Substitutions in a Minibinder Directed at HutX

The binder covered a mixed surface on HutX, the heme utilization cytosolic carrier protein from Campylobacterales. Strands and loops there presented a cluster of phenylalanine and methionine side chains, bordered by charged and polar residues, some of them on nearby helices. The binder itself was a chain of 66 residues with three helices.

Target sequence: MSDLKKQIDELFEDKKMSVYDAAKQLNVREYDILQYRGDDEFKEVSAENLMKIFEEVSTWGEMLFIKNTPEFIIEIKVSVPMPKKAKGFLNFTDKSGFLGGHLKEESIASIGFVSTKFMGFLGHSLHFYDADHNVIFKLFVNRNEKMKLDEAQEQKFLALKNSF

Starting binder sequence: MSLFKQMSEEDQEDSKKYFRYIVGGEPEEEKLEKAIEKLFDLYAKKQMSFEAQSVEARKIIKEFGL

Predicted structure:
Amino acid sequence: MSDLKKQIDELFEDKKMSVYDAAKQLNVREYDILQYRGDDEFKEVSAENLMKIFEEVSTWGEMLFIKNTPEFIIEIKVSVPMPKKAKGFLNFTDKSGFLGGHLKEESIASIGFVSTKFMGFLGHSLHFYDADHNVIFKLFVNRNEKMKLDEAQEQKFLALKNSF
Amino acid sequence: MSLFKQMSEEDQEDSKKYFRYIVGGEPEEEKLEKAIEKLFDLYAKKQMSFEAQSVEARKIIKEFGL
Repeated sequence: MSDLKKQIDELFEDKKMSVYDAAKQLNVREYDILQYRGDDEFKEVSAENLMKIFEEVSTWGEMLFIKNTPEFIIEIKVSVPMPKKAKGFLNFTDKSGFLGGHLKEESIASIGFVSTKFMGFLGHSLHFYDADHNVIFKLFVNRNEKMKLDEAQEQKFLALKNSF
Repeated sequence: MSLFKQMSEEDQEDSKKYFRYIVGGEPEEEKLEKAIEKLFDLYAKKQMSFEAQSVEARKIIKEFGL
């Protein structure tokens, strides 16, 4: 067993840290942590699937959008509109949704389906990775008022994951 | 009953393992549980990512003097 795997097992299994928190403590990428997880916890697909993923996600309703830097964690409940592809960008310009912006298409190298538990809560998220497998942003399955996963979104997340 | 206390014993223990680790030492059990309950009360009002939960947990232990 590698020393990194032992460190990950201690923090993740014994100390019950989140993938994010463990990655920061070990000074590695979240992607590096996820390489030691099973297929039920992590699955990666190439960016050739990016538009198919947005086609599905745009029908799921509100999700938790995460964009963070060391200085600023931004979390917004939004419906993700179907982006329009133009001039090397995916353009989120649907004024009926509150998520707007322009995503360089080539900046996304792959997408991770992540299902991990933290402090008793199972979370499902899409991680959008750059070419170095750093996270550009995430989309989390929504939760209701009792912090339970939205059952319909959870099933759609799992169905999409299993379609690859 | 708090959201924390409504969770399974396994999930309650997992939360305590995490909080004990970030606190360090040998924290008083009642104080530790109250810190966890505060985090879960915040989470019940508004969904947080796991990133935000980690940040809030560390702010709460500092606030509680843990």

All structures, and all verdicts on whether a substitution helped, harmed or preserved binding, came from computation rather than measurement. Each mutant was compared with the parent sequence, meaning the best design up to that point, and its substitutions were carried forward only if it ranked higher.

Mutant 1. R58F replaced an arginine in the binder's third helix that formed a salt bridge with target Asp21. The mutant was a comparable predicted binder to the parent sequence. The phenylalanine found no stable partner on the target, which suggested that the lost salt bridge had contributed little.

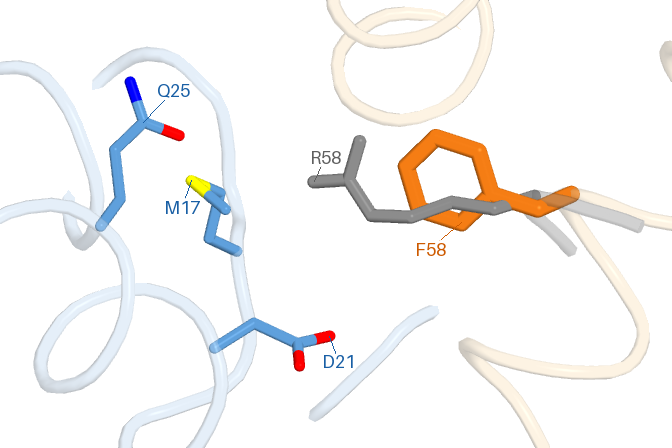
R58F is shown near target Met17, Asp21 and Gln25, with the old side chain gray, the new one orange and the target's residues blue. These views use one predicted model apiece and draw its polar contacts as dashes; a bond that most other predictions lack is treated as absent in the text.

Mutant 2. L3I altered a loop residue that rested on target Met147, and E51K reversed a third-helix charge that lay against target Tyr20, paired with Lys138 and approached Glu30. Predicted binding was essentially unchanged. The isoleucine touched target Phe121 and Met147, while the lysine met Tyr20, Asn68 and Ile73 and hydrogen-bonded to the Thr69 backbone. These contacts, with relief from repulsion by Glu30, may have offset the missing salt bridge.

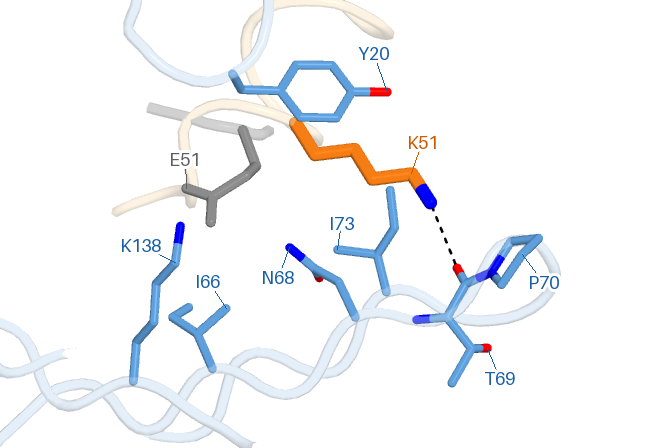
E51K is shown among target Tyr20, Asn68, Thr69, Ile73 and Lys138.

Mutant 3. Y18H was combined with A44Y. The first-helix tyrosine had nestled against target Lys16, Met17, Phe118 and Met119 and hydrogen-bonded to Asp21, whereas the second-helix alanine only grazed Glu145 and Met147. This mutant was a far poorer predicted binder. It could not be placed reliably on the target, so its contacts were unknown. The smaller, more polar histidine may have suited the hydrophobic site badly, or the added tyrosine may have crowded the target loop.

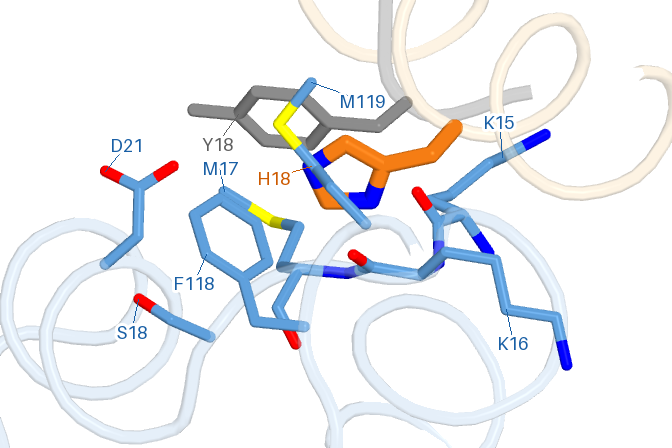
Y18H, overlaid on the pose of the parent sequence, is shown with target Lys16, Met17, Asp21, Phe118 and Met119.

Mutant 4. Y21F removed the hydroxyl from a first-helix tyrosine that lay across target Leu11, Lys15 and Met17 and hydrogen-bonded to Gln25. The result was a similar predicted binder. The ring lost Gln25 but kept its other neighbors, so that hydrogen bond appeared dispensable.

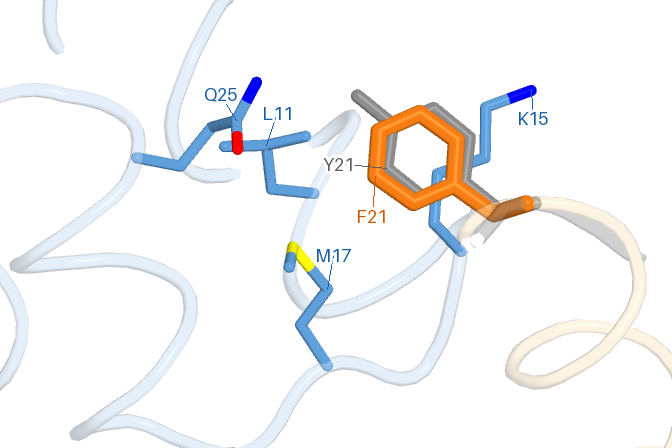
Y21F is shown beside target Leu11, Lys15, Met17 and Gln25.

Mutant 5. Y18F removed the hydroxyl that bonded to target Asp21, and F50M replaced a third-helix ring that touched target Lys117, Phe118, Phe121 and Gly123. As a predicted binder, the mutant was about level with the parent sequence. Binder Phe18 preserved the tyrosine's packing and formed a backbone hydrogen bond with target Lys15, while the methionine met Ser18, Phe118 and Phe140. The ring at position 18 probably mattered more than its hydroxyl, and position 50 seemed not to require an aromatic group.

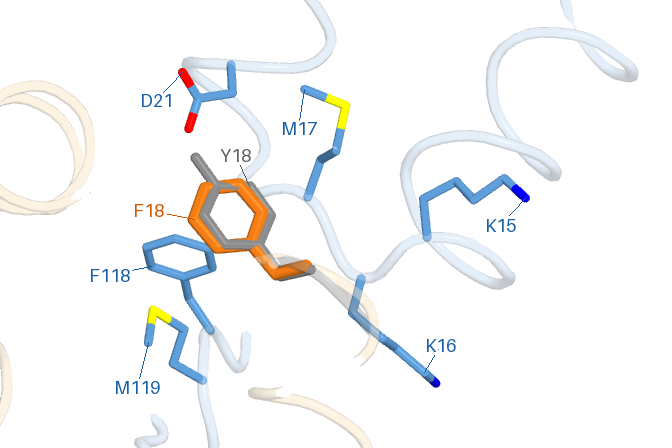
Y18F is shown with target Lys15, Lys16, Met17, Asp21, Phe118 and Met119.

Mutant 6. Y18R put a charged side chain in place of the ring lying against target Met17, Phe118 and Met119, and A52L enlarged a third-helix residue that just reached target Glu75. A much poorer predicted binder resulted, with no dependable model of the complex. Placing a charge among hydrophobic residues was a plausible cause, although the leucine's effect could not be separated from the arginine's.

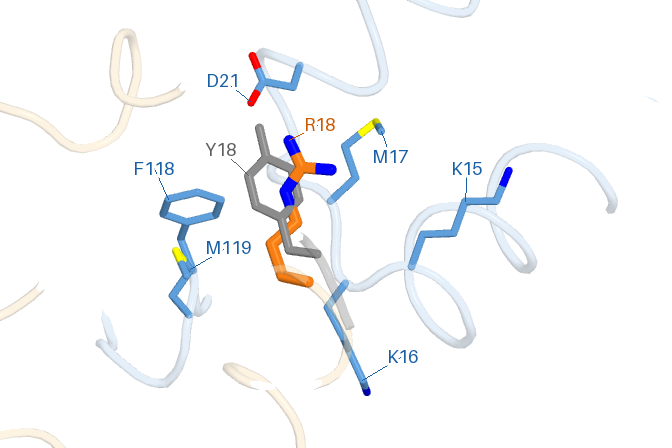
Y18R is shown with target Lys16, Met17, Asp21, Phe118 and Met119.

Mutant 7. Q47D changed the loop between the binder's second and third helices. The glutamine had touched target Leu64 and Asn142 and hydrogen-bonded to Lys77 and the backbone of Val141 and Arg143. This single substitution made a far poorer predicted binder. The binder adopted a different pose, in which the aspartate had no lasting target contact. Aspartate is shorter and lacks glutamine's hydrogen-bond donor, so it probably could not sustain the same network.

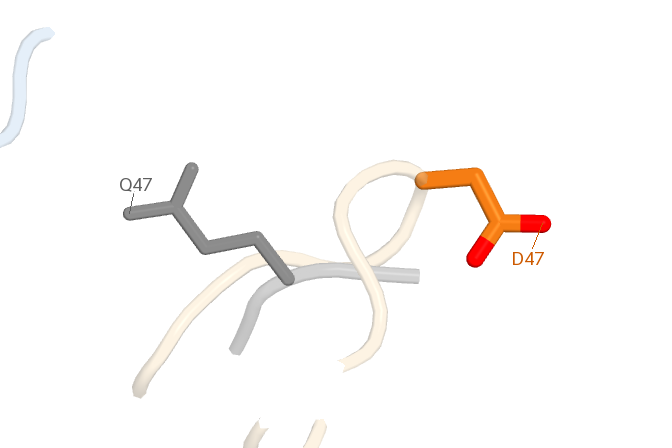
Q47D is shown with the parent binder overlaid on the mutant's pose and no target residue near enough to draw.

Mutant 8. M7F introduced a ring just before the binder's first helix, where methionine had rested on target Gly120 and Phe121. The mutant was a better predicted binder and became the parent sequence. The phenylalanine kept the same neighbors, and its flat, rigid ring may have fitted them more closely than the flexible methionine. Elsewhere, binder Phe50 gained contact with target Thr116, while binder Ser15 lost a hydrogen bond to the target's Met119 backbone.

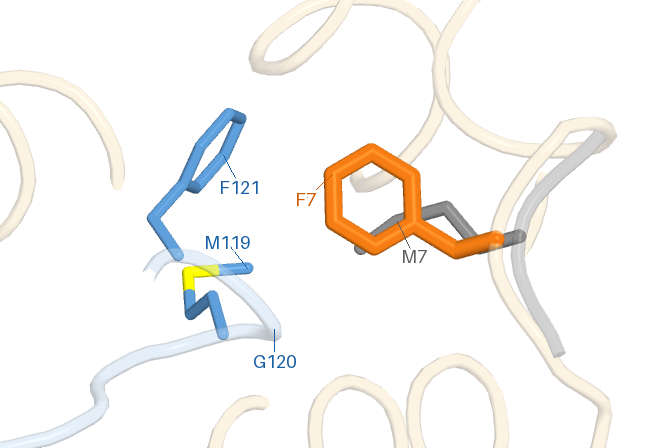
M7F is shown against target Met119, Gly120 and Phe121.

Mutant 9. D11Q neutralized a first-helix aspartate that paired with target Lys117 and touched Gly120, and F50P replaced the ring contacting target Thr116, Lys117, Phe118, Phe121 and Gly123. Together they gave a better predicted binder, and both were carried forward. The glutamine lay against target Gly120 and Phe121, the proline met Phe118 and Phe140, and binder Glu10 took over the salt bridge to Lys117. Proline often suits the beginning of a helix and may have steadied the third helix here, but neither substitution could be credited alone.

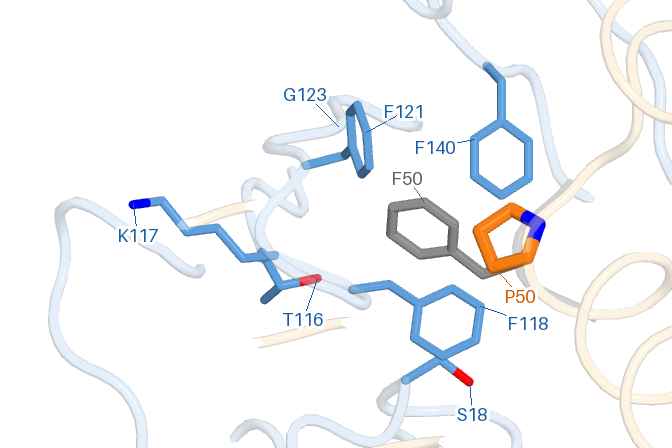
F50P is shown among target Thr116, Lys117, Phe118, Phe121 and Phe140.

Mutant 10. Y21A removed the ring that spanned target Leu11, Lys15, Met17 and Gln25. The mutant was neither a clearly better nor a clearly poorer predicted binder. Alanine retained only the Lys15 contact, while binder Ser54 came to rest on target Tyr20. Despite its broad footprint, the tyrosine apparently supplied little that small adjustments elsewhere could not replace.

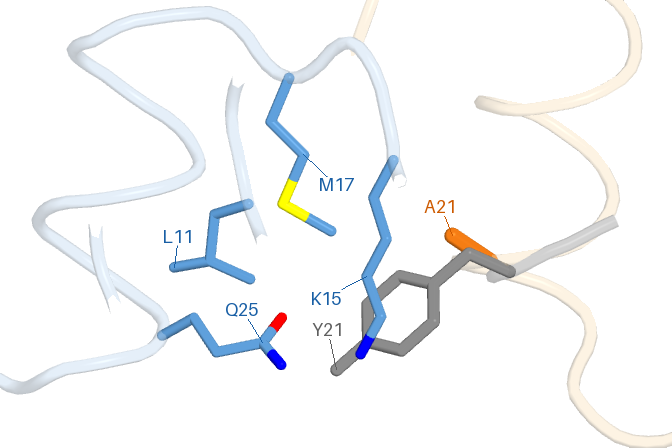
Y21A is shown beside target Leu11, Lys15, Met17 and Gln25.

Mutant 11. R58K shortened the side chain paired with target Asp21 while conserving its positive charge. Predicted binding stayed about the same. The lysine scarcely reached Asp21, which instead accepted a hydrogen bond from binder Ser54. As with R58F, the salt bridge seemed optional.

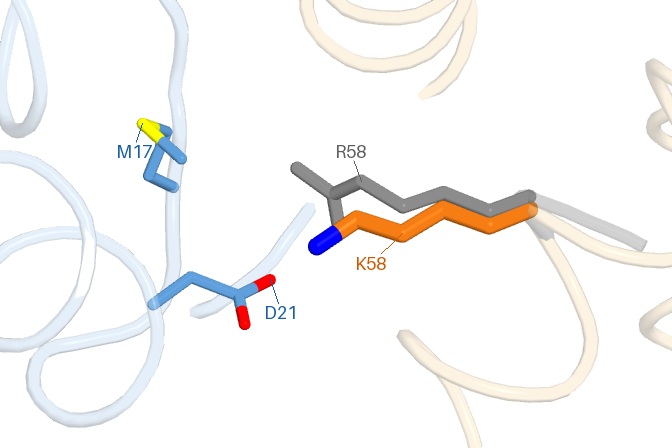
R58K is shown near target Met17 and Asp21.

Mutant 12. Q53M and S54A changed adjacent third-helix residues, a glutamine resting on target Phe118 and a serine at the fringe of Tyr20 and Asp21. The pair yielded a roughly equivalent predicted binder. The methionine contacted target Met147 instead of Phe118, and the alanine only brushed Asp21. The added hydrophobicity apparently traded one contact for another without net benefit.

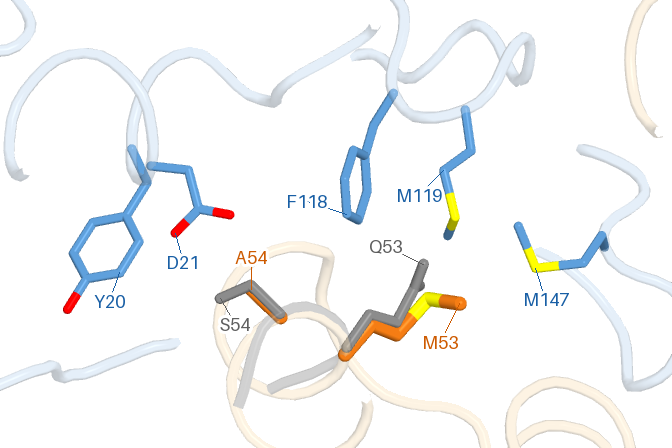
Q53M and S54A are shown with target Tyr20, Asp21, Phe118 and Met147.

Mutant 13. V55Y enlarged a third-helix residue that had only marginal contact with target Ile73. This predicted binder was on a par with the parent sequence. The tyrosine made no persistent target contact, so its extra bulk probably lay outside the interface.

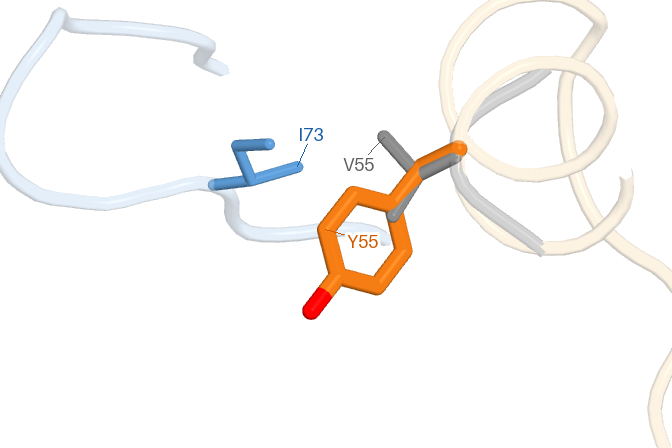
V55Y is shown near target Ile73.

Mutant 14. Y18W and Y21K replaced two first-helix tyrosines, which flanked target Met17 and hydrogen-bonded to Asp21 and Gln25, respectively. The mutant was a poorer predicted binder. Tryptophan kept the old packing partners, lysine retained only target Lys15 and Met17, and both hydrogen bonds disappeared, as did the salt bridge from binder Arg58. Because position 21 had tolerated alanine, the bulky tryptophan was a reasonable suspect, but a new positive charge beside target Lys15 could also have been responsible.

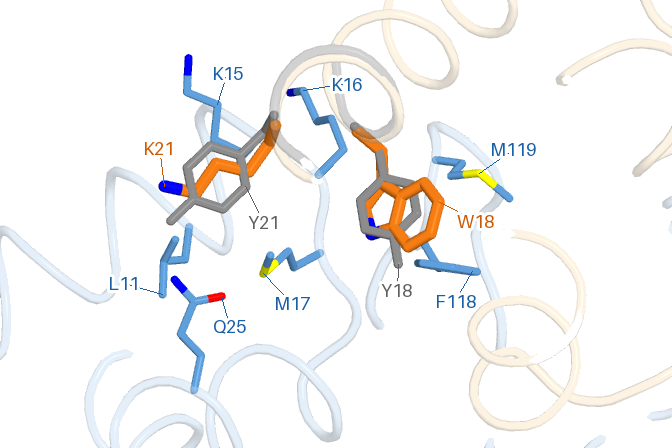
Y18W and Y21K are shown with target Lys15, Lys16, Met17, Gln25, Phe118 and Met119.

Mutant 15. K17S removed a first-helix lysine lying against the similarly charged target Lys16, and F40Y added a hydroxyl to a second-helix ring touching target Met119, Phe121 and Met147. Little changed in predicted binding. The serine hardly reached the target, and the tyrosine kept Phe121 and Met147 but lost Met119. Any relief of repulsion may have been small, or balanced by lost packing.

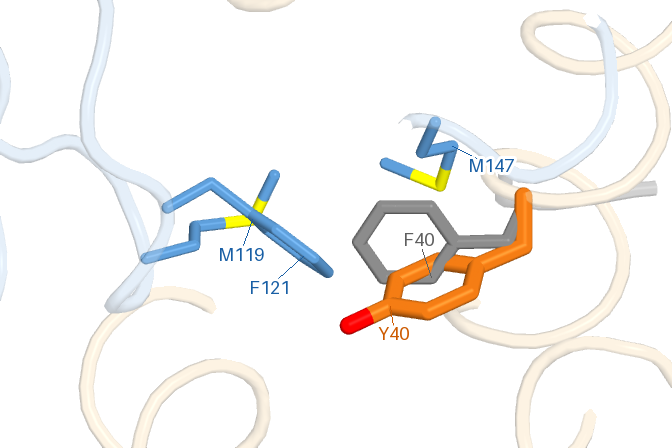
F40Y is shown beside target Met119, Phe121 and Met147.

Mutant 16. E10D shortened the first-helix glutamate paired with target Lys117, and A52R placed a positive charge where alanine had skimmed target Glu75. The outcome was a comparable predicted binder. The aspartate lost the salt bridge, and the arginine lay against Glu75 without forming one. Binder Gln47 also lost its hydrogen bond to target Lys77. Either these interactions were minor or the new packing compensated for them.

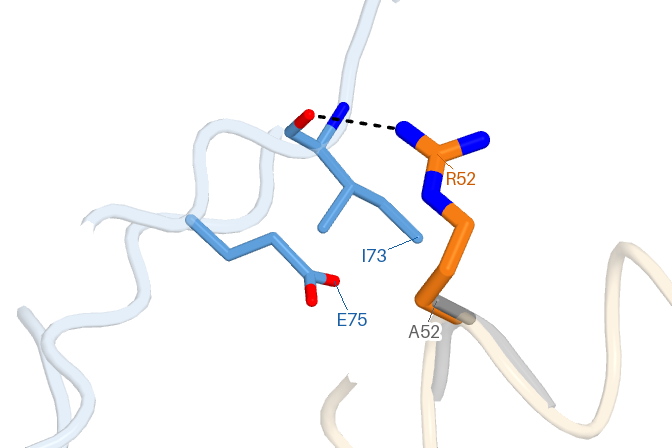
A52R is shown near target Ile73 and Glu75.

Mutant 17. Y21H put a smaller ring where tyrosine had covered target Leu11, Lys15 and Met17 and bonded to Gln25. Mutant and parent sequence were similar predicted binders. Histidine gave up Leu11 but kept Lys15, Met17 and the hydrogen bond, consistent with a permissive position.

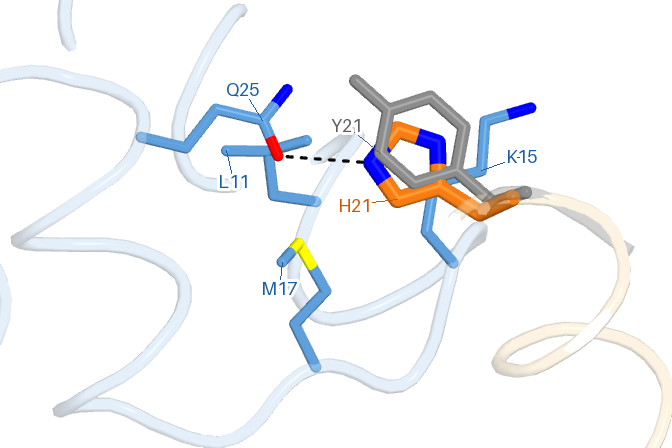
Y21H is shown beside target Leu11, Lys15, Met17 and Gln25.

Mutant 18. E51D shortened the third-helix acid that touched target Tyr20, paired with Lys138 and lay near Glu30. A better predicted binder emerged, and the substitution was kept. Aspartate retained all of these relationships, including the unfavorable closeness to Glu30, and added packing against target Ile66 and a hydrogen bond to Asn68. Binder Ser54 also gained a hydrogen bond to target Ser18. Since lysine had been tolerated here alongside L3I, the gain probably reflected the fit of the shorter side chain more than its charge.

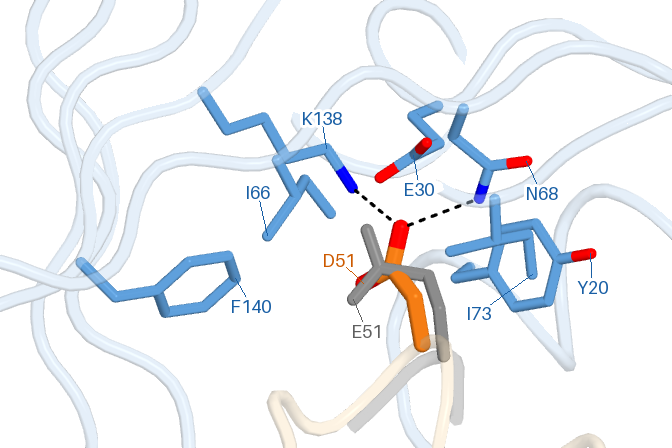
E51D is shown among target Tyr20, Glu30, Ile66, Asn68 and Lys138.

The best design in the series was mutant 18, which carried M7F, D11Q, F50P and E51D. It was a far better predicted binder than the starting sequence, and its interface was modelled with confidence.

Final binder sequence: MSLFKQFSEEQQEDSKKYFRYIVGGEPEEEKLEKAIEKLFDLYAKKQMSPDAQSVEARKIIKEFGL

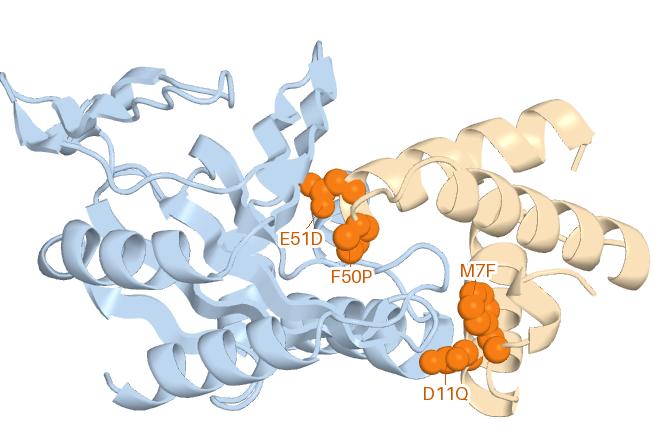
The whole final complex is shown with the target pale blue, the binder pale orange and the side chains that differ from the start as orange spheres.

Overall, the predictions favored a binder that covered the target's hydrophobic cluster with side chains of suitable shape. At binder position 18 they favored tyrosine or phenylalanine against target Met17, Phe118 and Met119. At position 7 they preferred phenylalanine to methionine beside target Phe121, which binder Phe40 also covered. Glutamine at position 11 and proline at position 50 were favored as a pair, the first against target Gly120 and Phe121 and the second against Phe118 and Phe140. On the polar border, the preferred residues were glutamine at position 47, reaching target Lys77 and the loop around Asn144, and aspartate at position 51, engaging target Asn68 and Lys138.

The predictions argued most directly against aspartate at binder position 47. They also discouraged histidine, arginine and tryptophan at position 18, although each came with a second substitution (A44Y, A52L and Y21K, respectively) that may have shared or caused the loss. Binder positions 21, 53, 54, 55 and 58 accepted the tested alternatives with little effect, apart from the unresolved case of Y21K. A modelled salt bridge or broad contact was therefore no guarantee that a position mattered, and the predictions favored a close local fit over simply adding bulk or charge.